# Mutational analysis of a minibinder against 1-acylglycerol-3-phosphate O-acyltransferase

The target was 1-acylglycerol-3-phosphate O-acyltransferase from Aerococcaceae.

Target sequence: MTFYHFMVGLCRFFFYLFNGKPEVHGLDNLPSDETVIFAATHRSAFDPFYLAIELSPRPISFMAKDSIFKWKWLANLLRKGHVFPVNRDKPSPKIIKFAVKQLTQNQLNLGIFPSGSRYSTQVKGGTAYIQRLAKKAIVPIAIQPPLTLGGFLKRQKAKIMIGQPIAYDPSRDYDKAHLQEIDQAIQQAFDQLDQALDPTYRYDPPARKQAKD

Starting binder sequence: MSLREAAKEFLEIAEEAIKEMEDDGDDDDEDVDEDERMMTRMMAGMLLFAALFFKRAQEEEESQ

The two are predicted to dock like this:
């Protein structure tokens, strides 16, 4: 047992105790022998936890804003949880290379939220670009989580569906047009997965408040 | 690593976290947004609860 899996086990215990076991579908869609890019909808702060818990024992690396690493205790836990810092004000090729390294050299799956935040549902191009470089499948996942801590503690049920992998196609030139096709495929997968989980589901992103406020 | 080893490592991290929270509890309102504050508080709460649980289990084992 690794320390990562010990921590995921603790997180599972608390999530199941306080919220309950989520409804999970499509686990049989997961590739068995390779690391993949898990591309998930992002609607709550709980989302990376649901992925780590319900996809365990598959280890997953995530990116988080670098400011959260200023506390030594949290930085220590995040690093042991395979979470690495990103500076969203200065995006850099180094972050992309490190994400690719997790997939290709460190035997870690990559968890990414293609919208970039819970304040948007628009798929951005970072996920497809990582696929081009890592040459790994993208597995789309829809998460319909409790949206607030209050809802979580009232045991609102989370619903999760894992979709069909979007394979890396070595016969294609991953030019700008193809990257946009991948972005569209991710968006379509999210919409289809949401509808399969709950045809009435709707997520309205909240307005983003400035950090200074 | 064994479950016992993992729990000891976790407890060491929890003890460092408690010290850091006591030292820095009133000076962190810079560029941290609401989502980061909520995640930090949630992680801290889970950490502290689990640490208390493991500390009691360790004490009972030693008293046998």
């Amino acid at each position: 047992m690794t320390f990562y899996h010990f921590m995921v086990g603790l997180c599972r215990f608390f999530f199941y105790l306080f919220n309950g076991k989520p409804e999970v579908h499509g686990l049989d869609n997961l590739p068995s022998d390779e690391t993949v890019i898990f591309a998930a909808t992002h609607r709550s702060a709980f989302d990376p936890f649901y992925l780590a818990i319900e996809l365990s024992p598959r280890p997953i690396s995530f990116m988080a804003k670098d400011s959260i690493f200023k506390w030594k205790w949290l930085a220590n836990l995040l690093r042991k949880g395979h979470v690495f810092p990103v500076n969203r004000d200065k995006p850099s090729p180094k972050i992309i290379k490190f994400a690719v390294k997790q997939l290709t050299q460190n035997q870690l799956n990559l968890g990414i939220f293609p919208s970039g935040s819970r304040y948007s549902t628009q798929v951005k191009g970072g996920t497809a670009y990582i696929q081009r470089l890592a040459k790994k499948a993208i597995v789309p996942i829809a998460i319909q989580p409790p949206l607030t801590l209050g809802g979580f503690l009232k045991r609102q049920k989370a619903k999760i569906m894992i979709g069909q992998p979007i394979a890396y196609d070595p016969s294609r030139d991953y030019d700008k047009a193809h990257l946009q096709e991948i972005d569209q495929a991710i968006q379509q997968a999210f919409d289809q997965l949401d509808q399969a989980l709950d045809p009435t589901y709707r997520y309205d992103p909240p307005a983003r408040k400035q950090a200074k406020d | 690593m064994s479950l016992r080893e993992a729990a000891k490592e976790f407890l060491e991290i929890a003890e460092e976290a408690i010290k850091e929270m006591e030292d820095d509890g009133d000076d962190d309102d810079e560029d941290v947004d609401e989502d980061e504050r909520m995640m930090t508080r949630m992680m801290a709460g889970m950490l502290l609860f689990a640490a208390l649980f493991f500390k009691r289990a360790q004490e009972e084992e030693e008293s046998q």

Binding was never measured; all structures and outcomes described here are computational predictions.

## Isoleucine in place of Thr40

With isoleucine in place of Thr40, the binder was predicted to rank far above its parent, the starting design. In the second helix, threonine had rested against the target's Trp71, Trp73 and Leu74. Isoleucine kept these partners, and the binder's Met43 gained contact with target Leu78. Exchanging a hydroxyl for hydrocarbon while retaining a branched shape probably suited this nonpolar patch. This candidate became the parent.

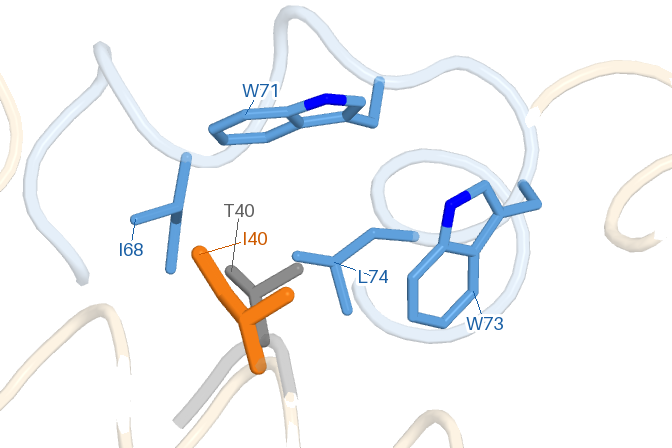
Isoleucine (orange) in place of Thr40 (gray), with target Ile68, Trp71, Trp73 and Leu74 (blue). Throughout, dashed lines are the polar contacts of just the one model drawn; the text counts only contacts that most of the models share.

## Aspartate in place of Glu30 and threonine in place of Asp31

The substitution set of aspartate in place of Glu30 and threonine in place of Asp31 was predicted to match the parent. Both lay in the loop between the binder's helices, where either acid at position 30 only grazed the target's tail. Thr31 kept the backbone hydrogen bond to target Ser67 and added bonds to Lys65 and Lys70, while binder Met43 left target Trp73. The extra bonds brought no evident benefit, and the parent was retained.

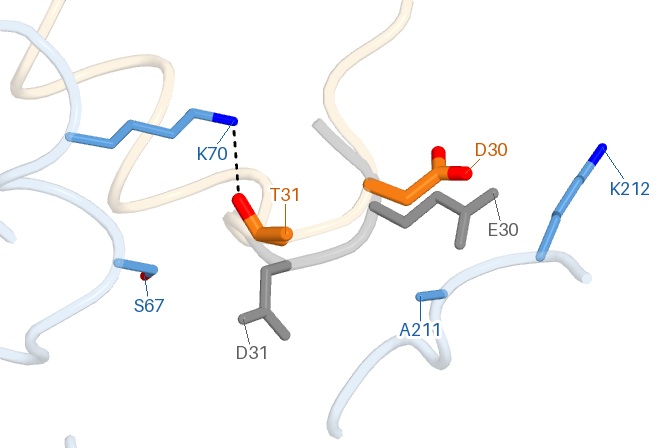
Aspartate in place of Glu30 and threonine in place of Asp31, with target Ser67, Lys70, Ala211 and Lys212.

## Arginine in place of Asp31

As for the variant with arginine in place of Asp31, its predicted binding was about the same as the parent's. The backbone hydrogen bond moved from target Ser67 to Lys65, and the longer side chain reached Lys212 and Asp213. Tolerance of a charge reversal suggested that the acid itself mattered little. The mutation was not kept.

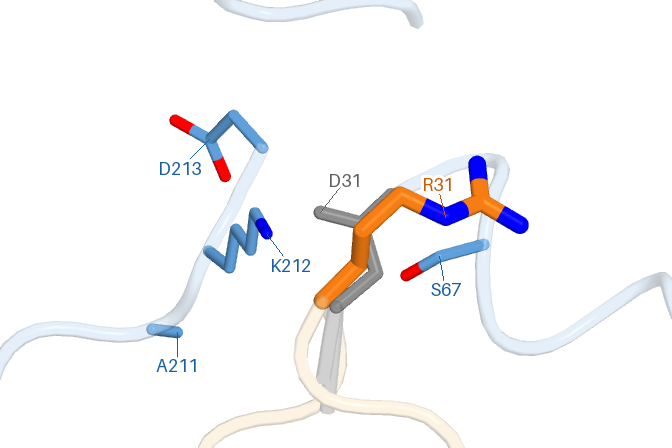
Arginine in place of Asp31, with target Ser67, Ala211, Lys212 and Asp213.

## Phenylalanine in place of Asp24 and tyrosine in place of Asp31

The binder bearing phenylalanine in place of Asp24 and tyrosine in place of Asp31 was predicted to hold the target less well than the parent. Asp24, also in the loop, had brushed target Trp71, whereas phenylalanine found no stable partner. Tyr31 touched target Ala211 but lacked the backbone bond to Ser67. Either poorly accommodated ring might have been responsible, and both were discarded.

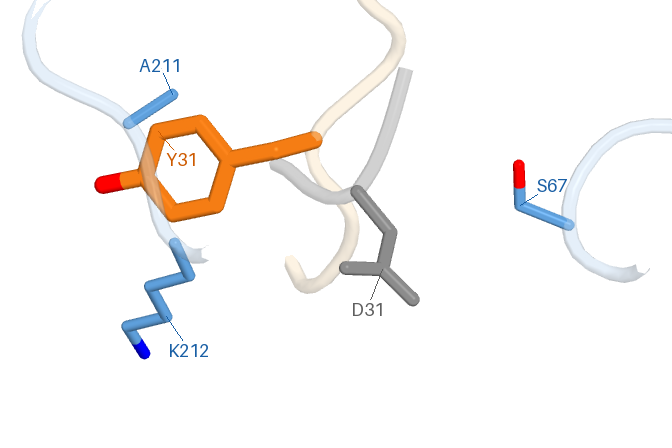
Tyrosine in place of Asp31, with target Ser67, Ala211 and Lys212.

## Proline in place of Arg56

With proline in place of Arg56, the binder was predicted to rank far below the parent. Neither residue made lasting contact with the target, so the contacts offered little explanation. Proline cannot donate a backbone hydrogen bond and probably disrupted the second helix near the binder's Phe54, which did meet the target. Arginine was retained.

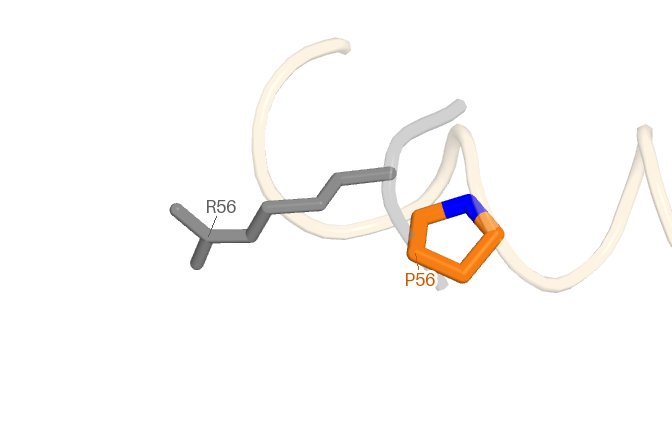
Proline in place of Arg56, with the old binder laid onto the new pose and no target residue close enough to draw.

## Aspartate in place of Glu20 and leucine in place of Ile40

Together, aspartate in place of Glu20 and leucine in place of Ile40 were predicted to underperform the parent by a wide margin. From the first helix, Glu20 had lain against target Trp71, Lys72 and Trp73 and hydrogen-bonded to the backbone of the latter two. The shorter aspartate merely touched Trp73. Leu40 lost target Leu74, and binder Met43 lost Leu78. Reach and branching plausibly both mattered, although their effects could not be separated. Neither mutation was kept.

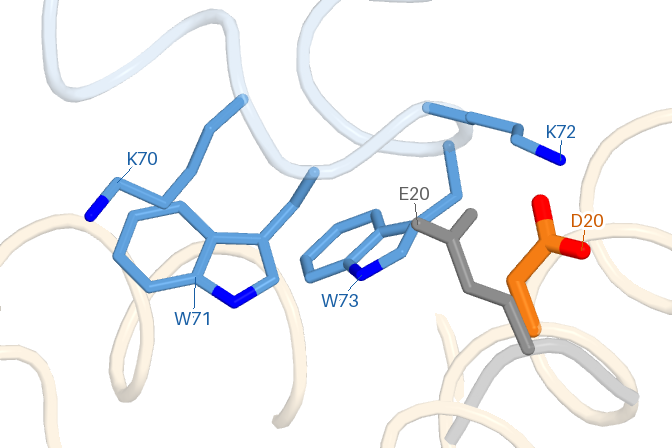
Aspartate in place of Glu20, with target Lys70, Trp71, Lys72 and Trp73.

## Valine in place of Ala6 and leucine in place of Met46

For the variant with valine in place of Ala6 and leucine in place of Met46, predicted binding was much weaker than the parent's. In the first helix, Val6 added target Phe3 to alanine's contact with Phe6. In the second, Leu46 kept target Phe14 but lost Cys11. The binder's Met1, Leu3 and Met43 also lost contacts, suggesting that one or both branched side chains had shifted the fit. The parent was unchanged.

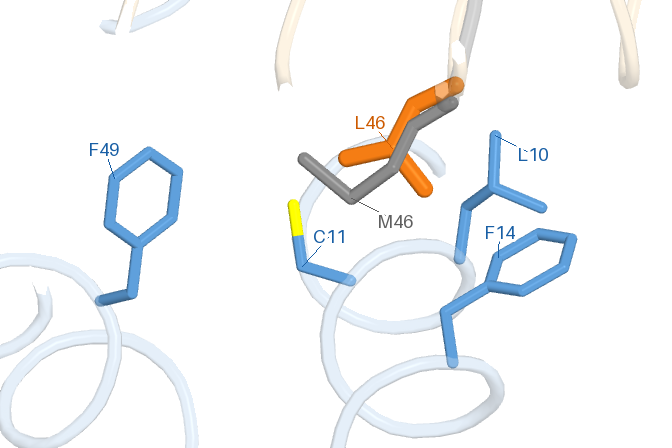
Leucine in place of Met46, with target Leu10, Cys11, Phe14 and Phe49.

## Serine in place of Asp27 and methionine in place of Phe54

The binder bearing serine in place of Asp27 and methionine in place of Phe54 was expected to adhere less well than the parent. Loop position 27 stayed clear of the target, while Met54 met target Phe6 and Leu10 as phenylalanine had. A rigid ring may have covered these residues better, but the unchanged partners left the cause unresolved. Both mutations were dropped.

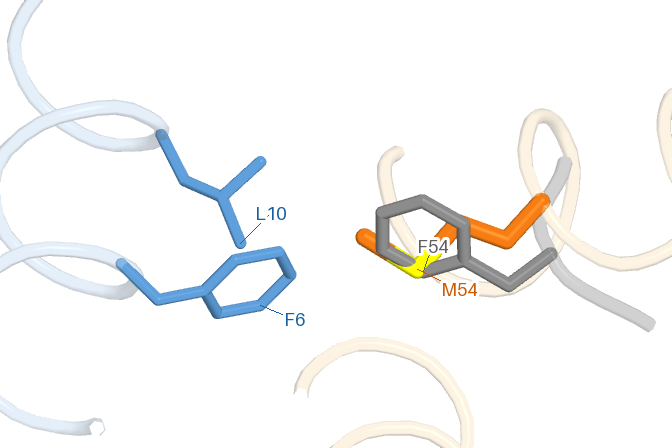
Methionine in place of Phe54, with target Phe6 and Leu10.

## Methionine in place of Ala7

With methionine in place of Ala7, the binder was predicted to rank alongside the parent. Methionine turned the first helix's glancing contact with target Phe6 at this position into fuller packing. Binder Glu36 and Met43, however, lost target Lys65 and Trp73, respectively, perhaps offsetting the gain. Alanine remained in the parent.

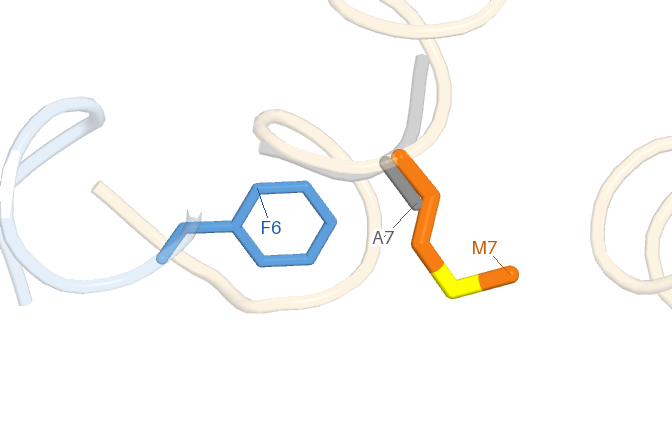
Methionine in place of Ala7, with target Phe6.

## Leucine in place of Met1 and leucine in place of Asp31

The pairing of leucine in place of Met1 and leucine in place of Asp31 was predicted to underperform the parent. At the binder's N-terminus, leucine preserved both the backbone hydrogen bond to target Met1 and the packing against Phe3. Leu31 touched target Lys70 but lost the backbone bond to Ser67. The loop change was the more visible, though neither mutation was isolated, and neither was kept.

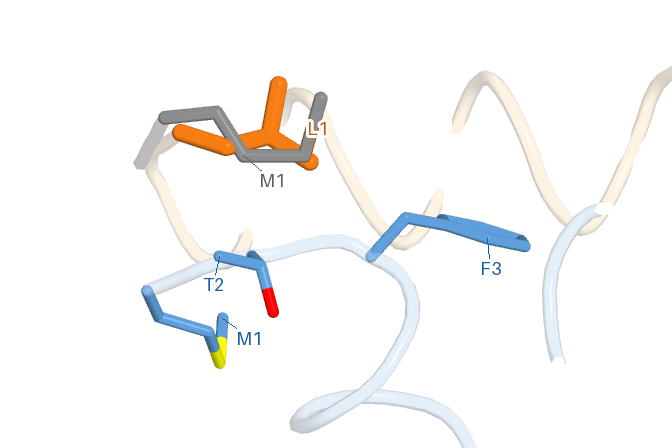
Leucine in place of the binder's Met1, with target Met1, Thr2 and Phe3.

## Phenylalanine in place of Ala7 and aspartate in place of Glu9

The variant with phenylalanine in place of Ala7 and aspartate in place of Glu9 was predicted to bind far worse than the parent. It could not be placed reliably on the target, so its contacts were unknown. Glu9 had packed against target Phe3 and formed a salt bridge with Lys80. Aspartate may have been too short for this, or the ring at position 7 may have crowded target Phe6. The candidate was set aside.

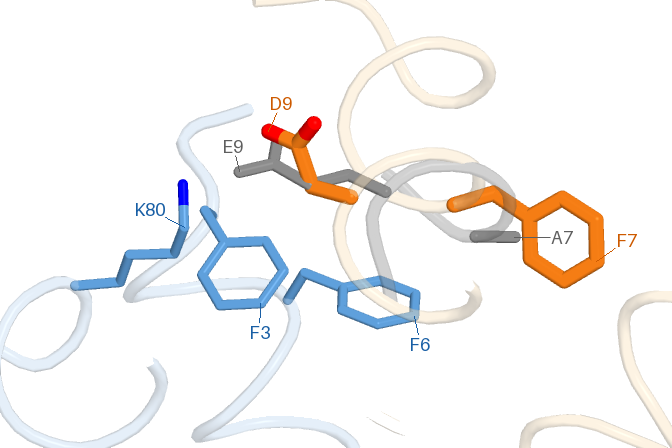
Phenylalanine in place of Ala7 and aspartate in place of Glu9, with target Phe3, Phe6 and Lys80.

## Glutamate in place of Met46

The binder bearing glutamate in place of Met46 was predicted to hold the target much less well than the parent. Methionine had contacted target Cys11 and Phe14; glutamate lay against Phe14 and Phe18, and binder Met43 lost target Trp73 and Leu78. Placing a carboxylate among aromatic rings without a compensating charge was probably costly. Methionine was retained.

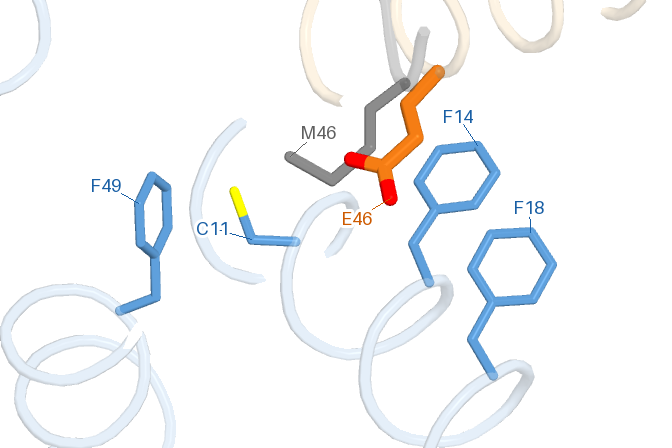
Glutamate in place of Met46, with target Cys11, Phe14, Phe18 and Phe49.

## Phenylalanine in place of Leu3 and arginine in place of Ala7

With phenylalanine in place of Leu3 and arginine in place of Ala7, the binder was predicted to rank above the parent. Early in the first helix, the new phenylalanine kept leucine's partners, target Met1 and Phe6, while arginine, like alanine, only skimmed Phe6. Aromatic packing may have improved, or arginine may have stabilized the helix; the contacts did not distinguish these possibilities. This candidate became the parent.

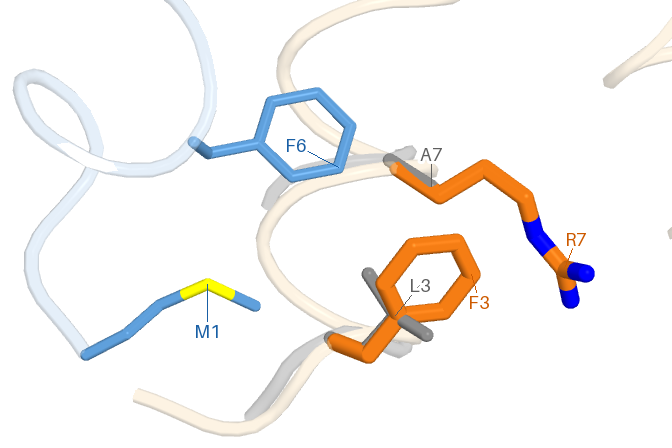
Phenylalanine in place of Leu3 and arginine in place of Ala7, with target Met1 and Phe6.

## Glutamine in place of Asp35

The substitution of glutamine in place of Asp35 was predicted to match the new parent. At the start of the second helix, aspartate had formed a salt bridge with target Arg118. Glutamine gave this up but hydrogen-bonded to the backbone of target Ala45 and Leu147. Binder Asp33 took over the salt bridge, which may have compensated. The mutation was not carried forward.

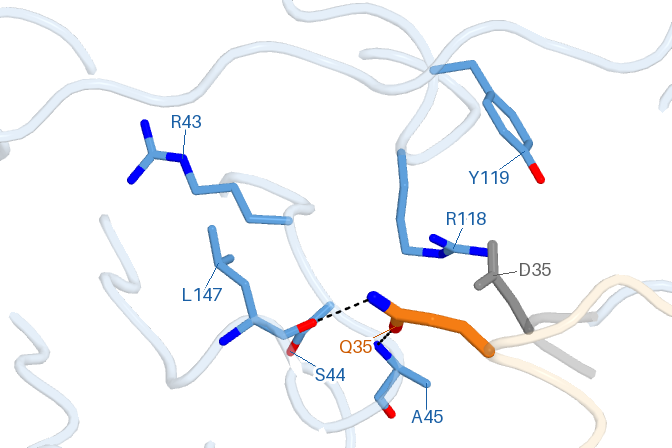
Glutamine in place of Asp35, with target Ser44, Ala45, Arg118 and Leu147.

## Valine in place of Ala17 and phenylalanine in place of Met21

For the variant with valine in place of Ala17 and phenylalanine in place of Met21, predicted binding was far weaker than the parent's. Both original residues had packed against target Trp73 from the first helix. Valine still did, but phenylalanine had no persistent contact, suggesting that the larger pair fitted poorly around the tryptophan. Neither was kept.

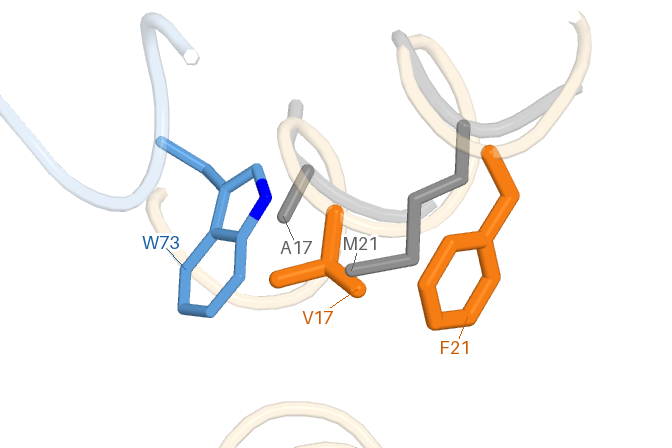
Valine in place of Ala17 and phenylalanine in place of Met21, with target Trp73.

## Valine in place of Ala17

The binder bearing only valine in place of Ala17 was expected to adhere far less well than the parent. Val17 again touched target Trp73, but binder Met21 lost that contact, and Glu36 and Met39 lost target Ile68 and Phe49, respectively. Valine alone thus sufficed for a large predicted loss, perhaps because its bulk held the helix off the tryptophan. Alanine was retained.

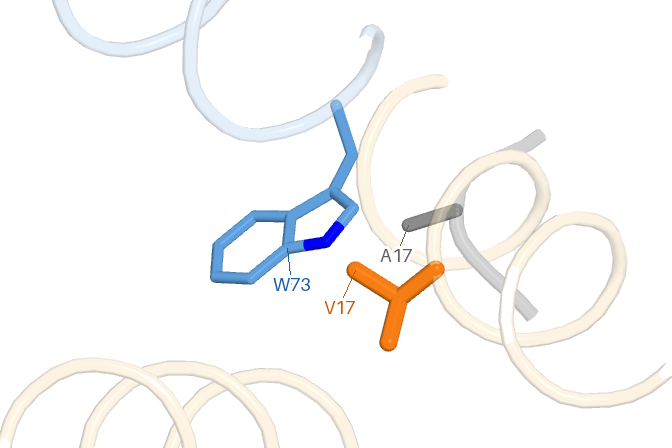
Valine in place of Ala17, with target Trp73.

## Methionine in place of Arg7 and isoleucine in place of Phe10

With methionine in place of Arg7 and isoleucine in place of Phe10, the binder was predicted to rank level with the parent. Position 7 remained marginal to target Phe6, and Ile10, in the first helix, kept phenylalanine's contacts with target Phe3, Phe6 and Leu10. An aliphatic side chain apparently served here, at least alongside Met7. The parent was unchanged.

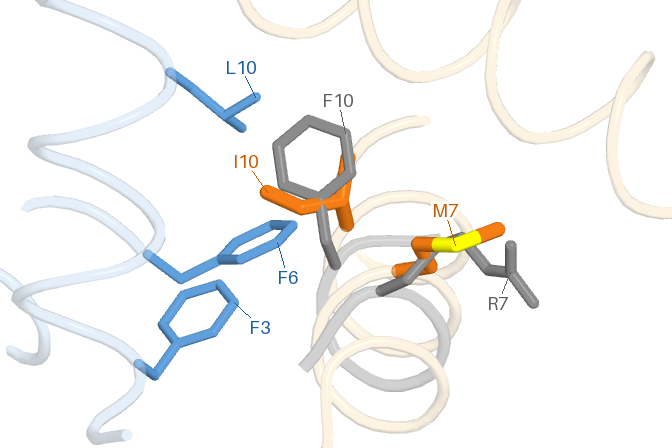
Methionine in place of Arg7 and isoleucine in place of Phe10, with target Phe3, Phe6 and Leu10.

## Glycine in place of Met42 and methionine in place of Phe54

In combination, glycine in place of Met42 and methionine in place of Phe54 were predicted to fall far short of the parent. Glycine removed the packing against target Phe15 and Phe46 and may have loosened the second helix. Met54 still met target Phe6 and Leu10, but having appeared in an earlier weaker candidate, it could not be excluded as a contributor. Both mutations were discarded.

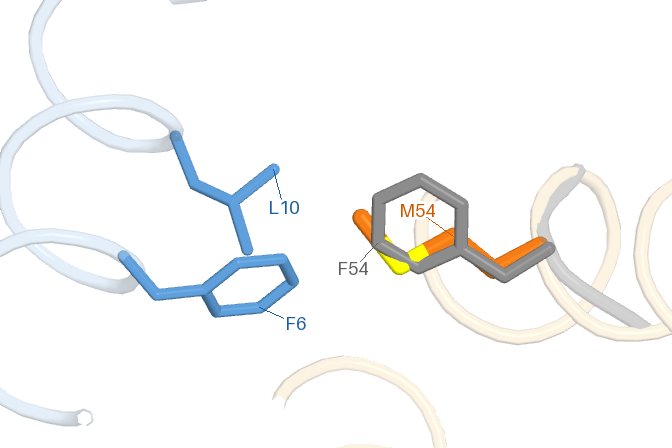
Methionine in place of Phe54, with target Phe6 and Leu10.

## The final design and the target's preferences

The best design carried phenylalanine in place of Leu3, arginine in place of Ala7 and isoleucine in place of Thr40. Its interface was modelled with confidence, and it was predicted to bind far better than the starting design.

Final binder sequence: MSFREARKEFLEIAEEAIKEMEDDGDDDDEDVDEDERMMIRMMAGMLLFAALFFKRAQEEEESQ

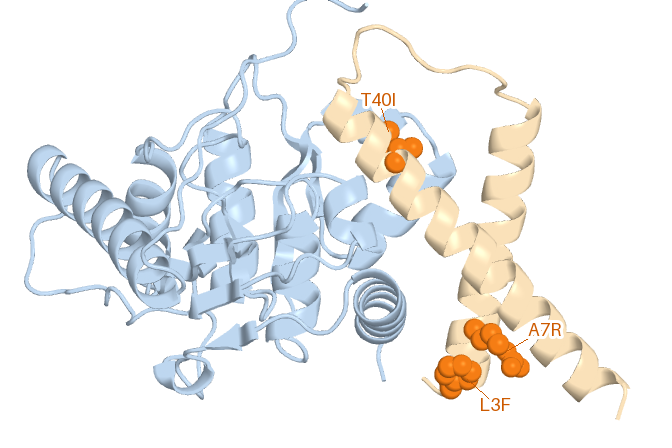
The final complex, with the target pale blue, the binder pale orange and side chains differing from the start as orange spheres.

The predictions favored closely fitted nonpolar side chains on both binder helices. Around target Trp71, Trp73 and Leu74, the clearest preferences were isoleucine at binder position 40 and a small alanine at 17, with Met21 and Met43 completing the packing. Binder Met42 and Met46 covered the target's Phe14, Phe15, Phe46 and Phe49, while phenylalanines at 3, 10 and 54 gathered around target Phe6, although isoleucine appeared acceptable at 10.

The best-ranked designs also kept the long acids Glu9 and Glu20, which reached target Lys80 and the backbone of Lys72 and Trp73, respectively, though neither was tested alone. Binder positions 7, 31 and 35 were more permissive, and added contacts there brought no clear gain.

The predictions argued most directly against valine at 17, a negative charge at 46 and proline within the second helix. On evidence from paired mutations only, they also disfavored shortening Glu9 or Glu20, removing the side chain of Met42, replacing Phe54 with methionine and placing bulky hydrophobic residues in the loop.